Mutating a nanobody against a frog interleukin family protein

The target is an interleukin family protein from Anura, with the sequence: MKFCLLLTLFFFTCKTVKCQSGDAEGNCSRVVNIFPAKLKELRATFQKIKNFFQMKDNALEIVLLQDDLLQEFKGNLGCQSVSETIRFYLEEVLPQANHYKMNVSFLKDKLLDLKHTLRRCHNFLPCERKSKAIKQIKQTYNKMHEQGIYKAMGEFDILIDYIEDYLMSRKK

The starting nanobody (VHH) is: EVQLVESGGGLVQPGRSLTLSCAASGFTISDYIFGWYRQAPGKQRELVAAINDVDTNIADSVKGRFTISRDNAKNSIYLQMNSLRPEDTALYYCAAVTDNRRKRYWGQGTQVTVSS

Predicted starting complex, target first:
């Protein structure tokens, strides 16, 4: 989609910003039947550490991964939003948990494996628009400091559920 | 409907003990994470202790003095508070978090005041 700056481009109607895609589906047919097994492994790995994070999360009134993220996953930018969310966990949450010597190495490995599998199935759309939900999630996470780590890690099962919902919405 | 009802708060002298109770209705306590939280005047709410079906977690500030337990038959969670100090004065809340983390339940709170 293309954005036009109406004030800078002769007062004409702008077209929407185009998210360029070579192939929105990617080559999913070769890998689609391995996603259930990958998600099962990810859930089993999280189950081993779930209590540690969820029991230390003291901000029960905050939900980090809200429904608006799931709605973005199901929308036109779902592939980008899923990618940005996985990258948030891989590049910010899990490294910070590891810095505080929280044992997350196996979960990191399984999430990386899922990311690689998703890349084989979904070509990323070249898109200038960034996820508004992830921006808000990062802002809330950073304000919480160490409690943000417990919150984001404690909601890892929500992340898995949202990725599963994304995958189910794309199979047809 | 899910409800959490705390009891057992009161005024106590330093060094004494109290037991807080949290009675749950509308769900089975073994399916959730329960926490005791406290909020002193002018301070942020903090976790005191948490329990689920396999583990407990006690905050460092009260470790060695407080314990958490549950009674599945009575569908109740307990906080045993020993060697109470003036800094333990706070409103104590029972809280439950569902397994999917989308629903949270709070009790009304019970006041604990430690004062000579």
């Amino acid at each position: 989609m293309k954005f036009c700056l109406l004030l800078t481009l002769f007062f004409f109607t702008c077209k929407t910003v185009k998210c360029q895609s070579g192939d929105a589906e990617g080559n999913c047919s070769r890998v689609v039947n391995i996603f259930p097994a990958k998600l099962k492994e990810l859930r089993a790995t999280f189950q081993k550490i779930k209590n540690f994070f969820q029991m230390k999360d003291n901000a029960l009134e905050i939900v980090l991964l809200q429904d608006d993220l799931l709605q973005e996953f199901k929308g036109n930018l779902g592939c980008q939003s899923v990618s940005e969310t996985i990258r948030f966990y891989l590049e910010e949450v899990l490294p910070q948990a590891n810095h505080y010597k929280m044992n997350v190495s196996f979960l990191k490995d399984k999430l990386l494996d899922l990311k690689h599998t998703l890349r084989r199935c979904h070509n990323f759309l070249p898109c200038e628009r960034k996820s508004k939900a992830i921006k808000q999630i990062k802002q809330t996470y950073n304000k919480m400091h160490e409690q943000g780590i417990y919150k984001a890690m404690g909601e890892f099962d929500i992340l898995i559920d949202y990725i599963e919902d994304y995958l189910m919405s794309r199979k047809k | 409907e899910v409800q959490l009802v705390e009891s057992g708060g009161g005024l106590v002298q330093p060094g004494r003990s109290l037991t807080l109770s949290c009675a749950a209705s509308g769900f089975t306590i073994s399916d959730y994470i329960f926490g005791w939280y406290r909020q002193a005047p002018g301070k942020q709410r903090e976790l005191v202790a948490a329990i689920n079906d396999v583990d407990t977690n006690i905050a460092d500030s009260v470790k060695g003095r407080f314990t958490i337990s549950r009674d599945n038959a009575k569908n109740s969670i307990y906080l045993q508070m020993n060697s109470l100090r003036p800094e333990d004065t706070a409103l104590y809340y029972c809280a439950a978090v569902t397994d999917n983390r989308r629903k949270r339940y709070w009790g009304q709170g019970t006041q604990v005041t430690v004062s000579s």

All structures and binding effects described here are computed predictions, not experimental measurements.

The first step is N57Q+R102I. In the nanobody, Asn57 of CDR2 grazes target Met55 and Lys56, while Arg102 of CDR3 hydrogen bonds to target Tyr162. The pair is predicted to weaken binding, so the starting design remains the parent, meaning the best design so far. The variant has no reliable pose, but isoleucine's side chain cannot make that hydrogen bond, which may contribute.

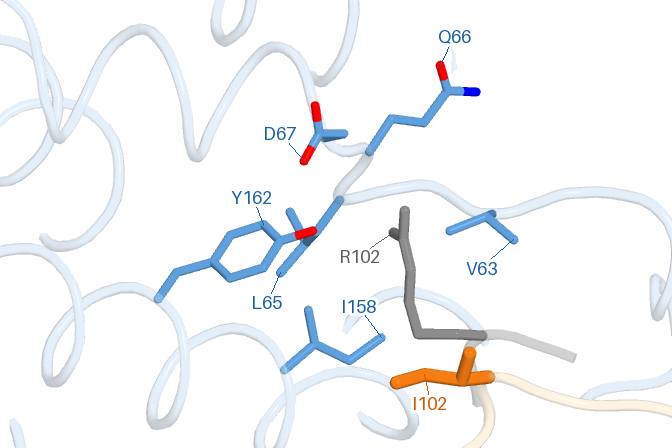
R102I near target Val63, Ile158 and Tyr162, with the old side chain in gray, the new one in orange and target residues in blue. These views use one predicted model apiece and draw its polar contacts as dashes; the text counts only contacts that most of the models share.

Next comes I33V+D55R+R102W. Ile33 in CDR1 rests against target Gln54 and Met55, Asp55 in CDR2 brushes target Asn51 and Met55, and Arg102 bonds to target Tyr162. The predicted effect is negative. No dependable complex emerges, so reduced packing, the charge reversal and the bulky tryptophan are all possible causes.

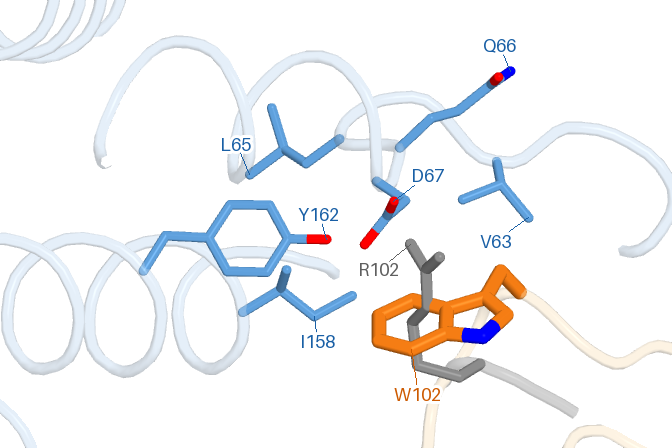
R102W beside target Leu65, Ile158 and Tyr162.

N52F+D99Y+R102Q replaces Arg102 along with CDR2's Asn52, which hydrogen bonds to target Asn51 and lies against target Met55, and CDR3's Asp99, which just reaches target Asp157. Predicted binding is about unchanged, and the parent stays. Phe52 trades its hydrogen bond for packing, Tyr99 makes only glancing contacts, and Gln102 hydrogen bonds to the target's Tyr162 and Leu65 backbone. Lost packing at nanobody Ile33 and Tyr37 may offset any gain.

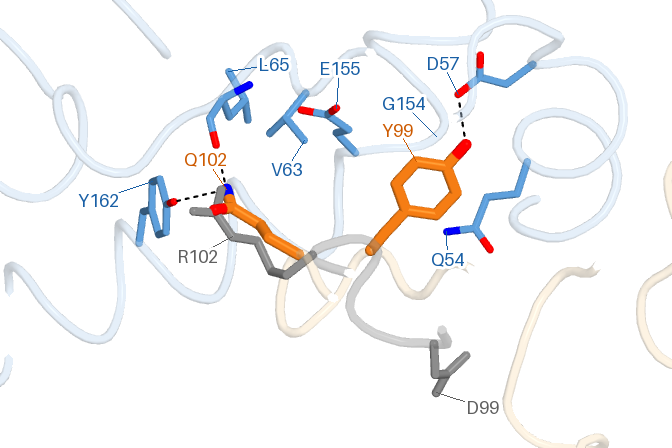
R102Q and D99Y with target Gln54, Leu65, Gly154 and Tyr162.

In A50V+R101H+R104W, the original Ala50 in CDR2 sits against target Met55. In CDR3, Arg101 forms a salt bridge with target Asp57 and contacts target Gln54 and Gly154, while Arg104 hydrogen bonds to the target backbone at Leu60 and Ile62. This variant is predicted to bind more weakly. Its placement is uncertain, but the new rings probably cannot reproduce the arginines' polar contacts.

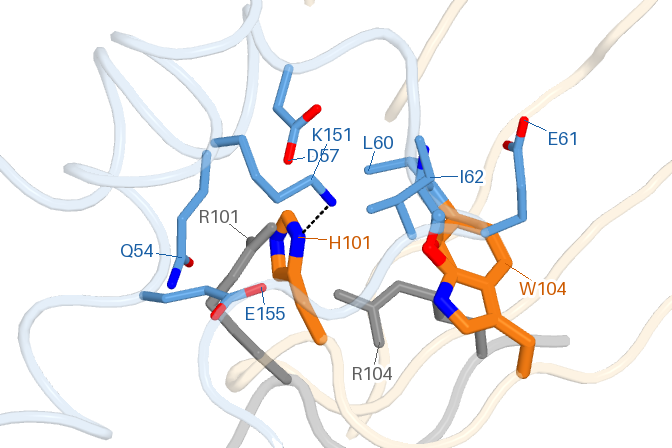
R101H and R104W among target Asp57, Leu60, Ile62 and Glu155.

D55G+I58Y+K103P changes the lightly engaged Asp55, plus Ile58 in CDR2 and Lys103 in CDR3, neither of which steadily touches the target. The combination is predicted to impair binding. There are no trustworthy new contacts to explain this, though flexible glycine and rigid proline could both alter loop shape.

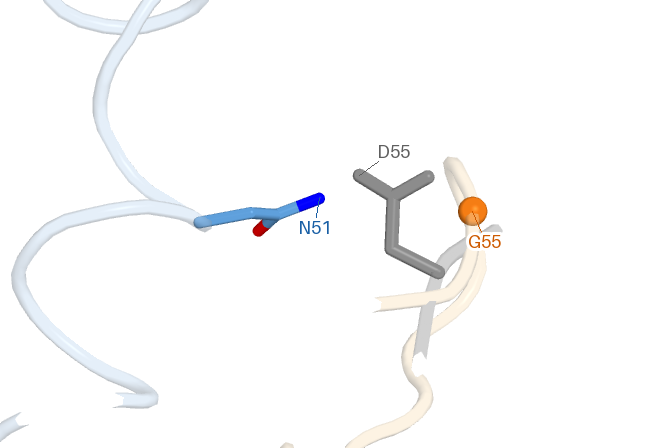
D55G next to target Asn51.

R101Q+R102N+R104W replaces the CDR3 arginines that reach the target's Asp57, Tyr162 and backbone around Leu60. It is predicted to diminish binding, and the variant cannot be placed with confidence. Removing so much positive charge plausibly suits this largely acidic surface poorly.

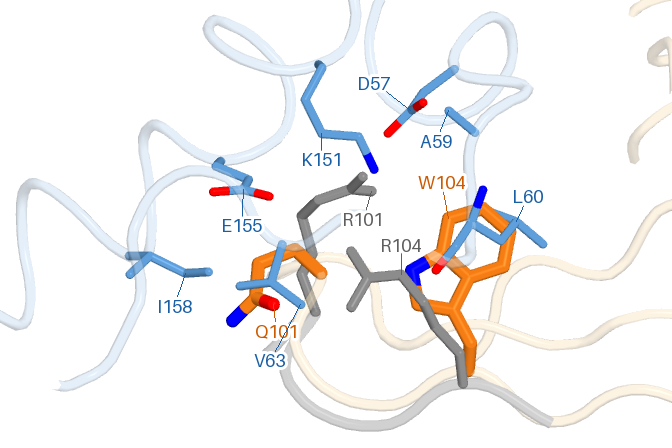
R101Q and R104W laid onto the parent's pose, near target Asp57, Leu60 and Glu155.

I33L changes only the CDR1 side chain lying against target Gln54 and Met55. The mutation is predicted to weaken binding, with no settled pose to show why. Leucine matches isoleucine in size but branches farther from the backbone, so shape seems to matter in this parent.

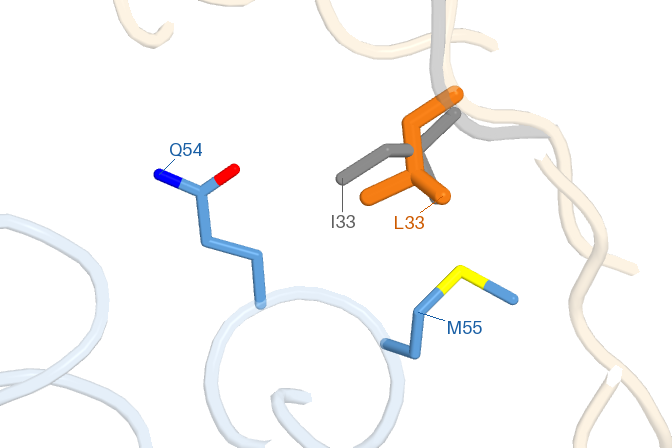
I33L laid onto the parent's pose, beside target Gln54 and Met55.

A50F+D55I alters two CDR2 residues at target Met55, where Ala50 packs and Asp55 makes faint contact. The predicted effect is negative, and the binding geometry is unresolved. Both valine and phenylalanine at position 50 appear in losing variants, hinting at limited room, though neither is tested alone.

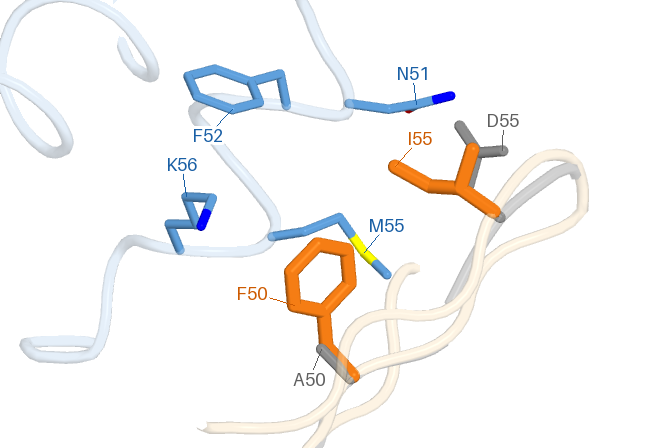
A50F and D55I laid onto the parent's pose, with target Asn51, Phe52, Met55 and Lys56.

D31G+D99S replaces Asp31 in CDR1, which has no lasting target contact, and Asp99, which skims target Asp157. The pair is predicted to strengthen binding and becomes the parent. Ser99 hydrogen bonds to target Asp157 and makes a backbone hydrogen bond with target Gln54, and nanobody Arg101 gains packing against target Ile158. Swapping an acid near another acid for a small hydrogen bond donor is the likely benefit, although Gly31, still out of contact, could help indirectly.

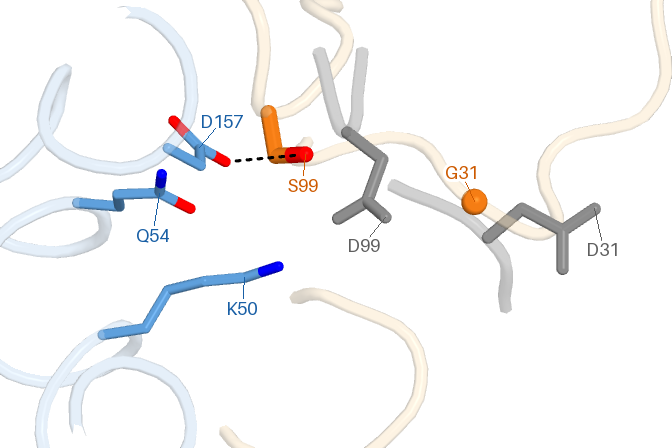
D99S and D31G with target Lys50, Gln54 and Asp157.

D55G+N100D again replaces Asp55, this time with CDR3's Asn100, which grazes target Asp157 and Ile158. The variant is predicted to bind more weakly than the new parent. Both new residues make only marginal contact, and Ser99 loses its backbone bond with target Gln54. Putting an acid back near target Asp157 may push the loop away.

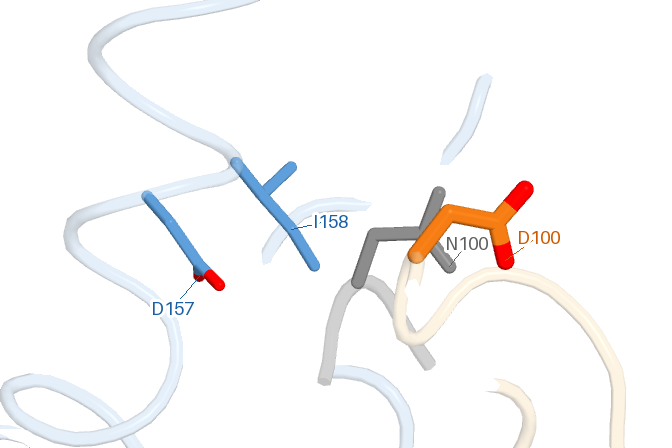
N100D beside target Asp157 and Ile158.

The next step is N57W+R102Y+R104E. In this parent, Asn57 leans on target Met55 and hydrogen bonds to its backbone, Arg102 brushes target Tyr162, and Arg104 contacts the target's Glu61 backbone and Val63. These mutations are predicted to impair binding severely. No credible pose results, but a glutamate near target Glu61 and two large rings could each be costly.

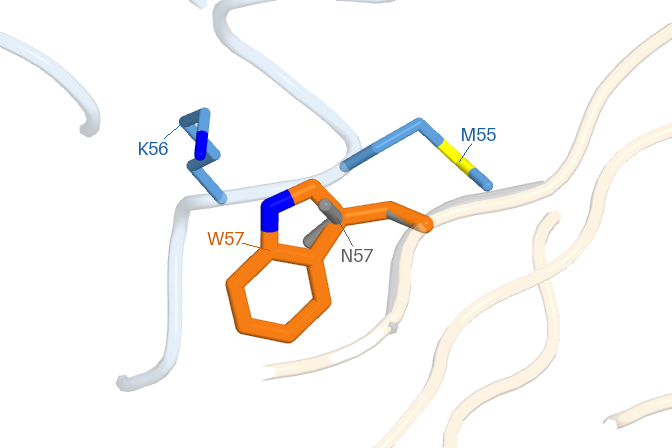
N57W laid onto the parent's pose, next to target Met55 and Lys56.

N52T+S99N changes two hydrogen bonding residues: Asn52 pairs with target Asn51, and Ser99 with target Gln54 and Asp157. The predicted effect is strongly negative. Without a reliable structure the reason is a guess, but threonine may be too short for the first site, or asparagine too large for the second.

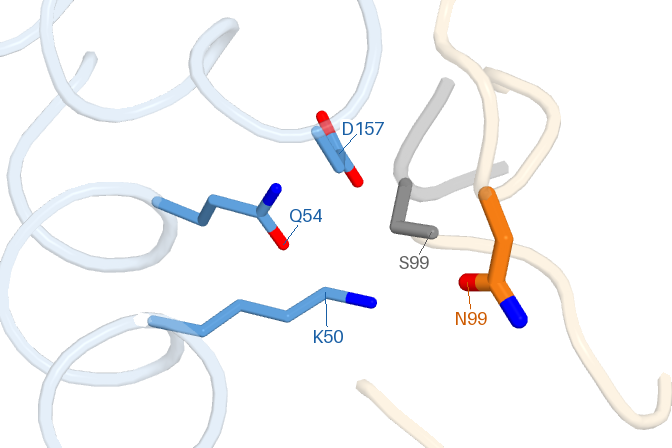
S99N among target Lys50, Gln54 and Asp157.

T56I+R102K involves two light contacts, CDR2's Thr56 with target Met55 and Arg102 with target Tyr162. Binding is predicted to stay much the same, and neither mutation is kept. Ile56 remains peripheral, while Lys102 lies against target Tyr162. Lysine preserves the charge and flexibility of arginine, which probably explains the tolerance.

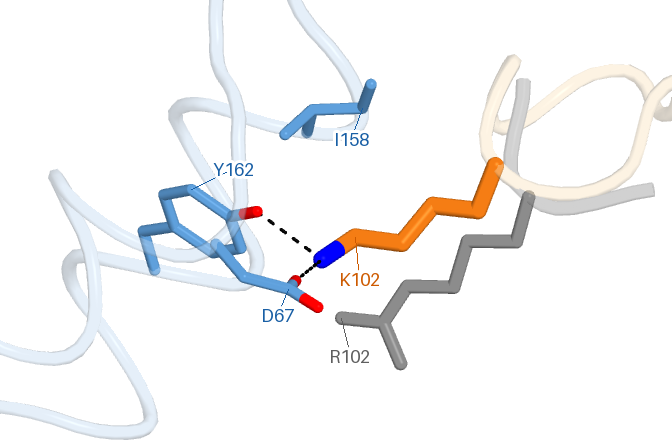
R102K with target Asp67, Ile158 and Tyr162.

I33D+R101K replaces Ile33, now resting on target Gln54, and Arg101, which bridges to target Asp57 and lies along target Glu155 and Ile158. The pair is predicted to diminish binding sharply, and its pose is uncertain. Aspartate puts a charge at a packing position, and lysine lacks arginine's broad hydrogen bonding group, so either could be responsible.

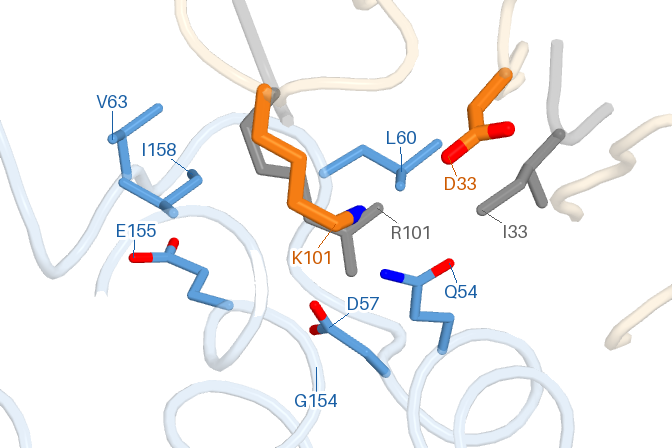
R101K and I33D near target Gln54, Asp57, Glu155 and Ile158.

I33L+V54E+T98S changes Ile33 at target Gln54, CDR2's Val54, which just reaches target Asn51, and CDR3's Thr98, which has no steady contact. Together they are predicted to improve binding and are carried forward. Leu33 packs against target Met55, Glu54 hydrogen bonds to target Asn51, and Ser98 stays off the target. Nanobody Arg101 also moves its salt bridge from target Asp57 to Asp157 and escapes the like charge of target Lys151. Since I33L alone is unfavorable in the starting design, the gain probably depends on its companions or on the changed parent.

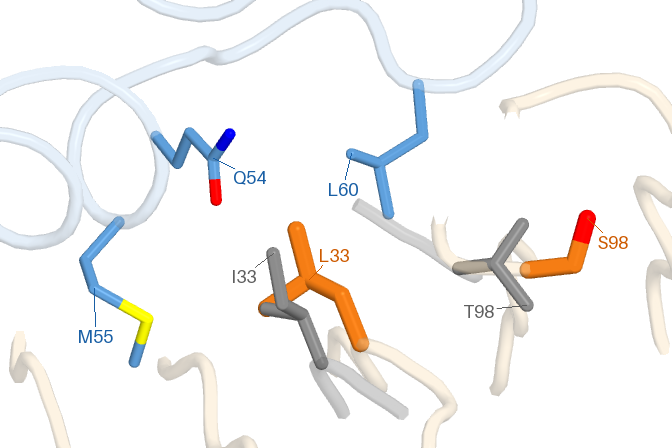
I33L and T98S with target Gln54, Met55 and Leu60.

F34M changes a CDR1 residue with no regular target contact. It is predicted to boost binding, and this variant becomes the parent. Met34 makes no steady contact either, but nanobody Tyr37 gains a hydrogen bond to the backbone of target Asn58, and Ser99 gains bonds with target Lys50 and Gln54, while some other contacts are lost. Position 34 usually points into a nanobody's core, so methionine may act by adjusting how the loops sit.

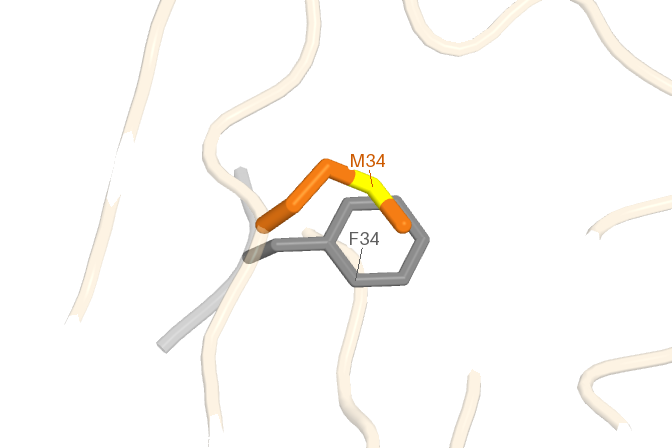
F34M, with no target residue close enough to be drawn.

R102Y replaces an arginine that now lies against target Ile158 and forms a salt bridge with target Asp161. The variant is predicted to bind far more weakly and is dropped. Tyr102 still touches both residues but offers Asp161 a neutral hydrogen bond, while nanobody Ser99 loses its bond to target Lys50 and Asn100 its packing on target Asp157. The lost salt bridge may matter here, but glutamine is tolerated in an earlier combination, so the stiff ring may also be disturbing the loop.

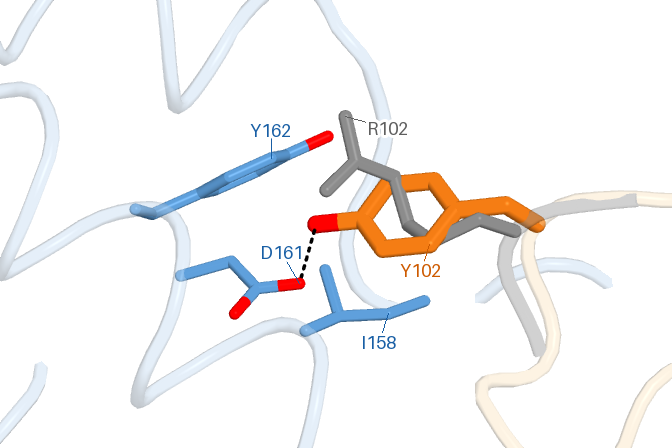
R102Y beside target Ile158, Asp161 and Tyr162.

The best design overall carries D31G+I33L+F34M+V54E+T98S+D99S. It is predicted to bind far more tightly than the start, with moderate confidence in the modelled interface.

Its sequence is: EVQLVESGGGLVQPGRSLTLSCAASGFTISGYLMGWYRQAPGKQRELVAAINDEDTNIADSVKGRFTISRDNAKNSIYLQMNSLRPEDTALYYCAAVSSNRRKRYWGQGTQVTVSS

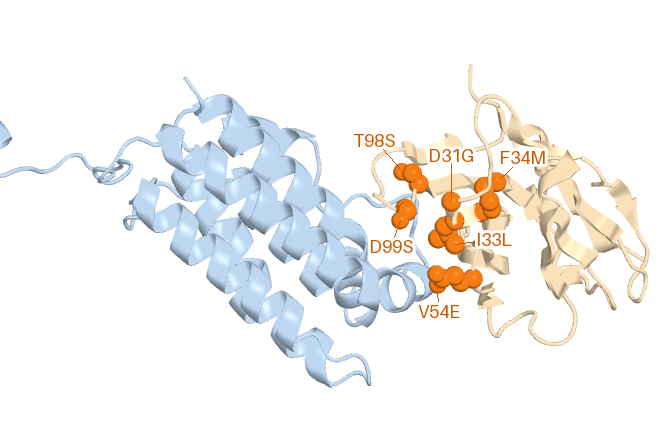
The whole final complex, with the target in pale blue, the nanobody in pale orange and side chains that differ from the start as orange spheres.

Against this target, the predictions favor a hydrophobic patch flanked by polar contacts. The nanobody's Leu33 and Val97, with framework Tyr37 and Trp106, surround target Leu60, and Leu33 also covers target Met55. In CDR2, they favor hydrogen bonding side chains: Asn52, Glu54 and Asp55 for target Asn51, and Asn57 for the backbone of target Met55. Away from the interface, methionine is preferred to phenylalanine at nanobody position 34, the only gain isolated to a single mutation.

In CDR3, the predictions favor a small polar residue at 99 and arginines at 101, 102 and 104, facing the target's acidic stretch of Glu155, Asp157 and Asp161. Position 102 appears to accept other long, flexible polar side chains, but tyrosine there is strongly disfavored. The other warnings come from combined mutations and are less certain: avoid acids at nanobody positions 33, 99, 100 and 104, larger residues at 50, and replacing Arg101 or Arg104.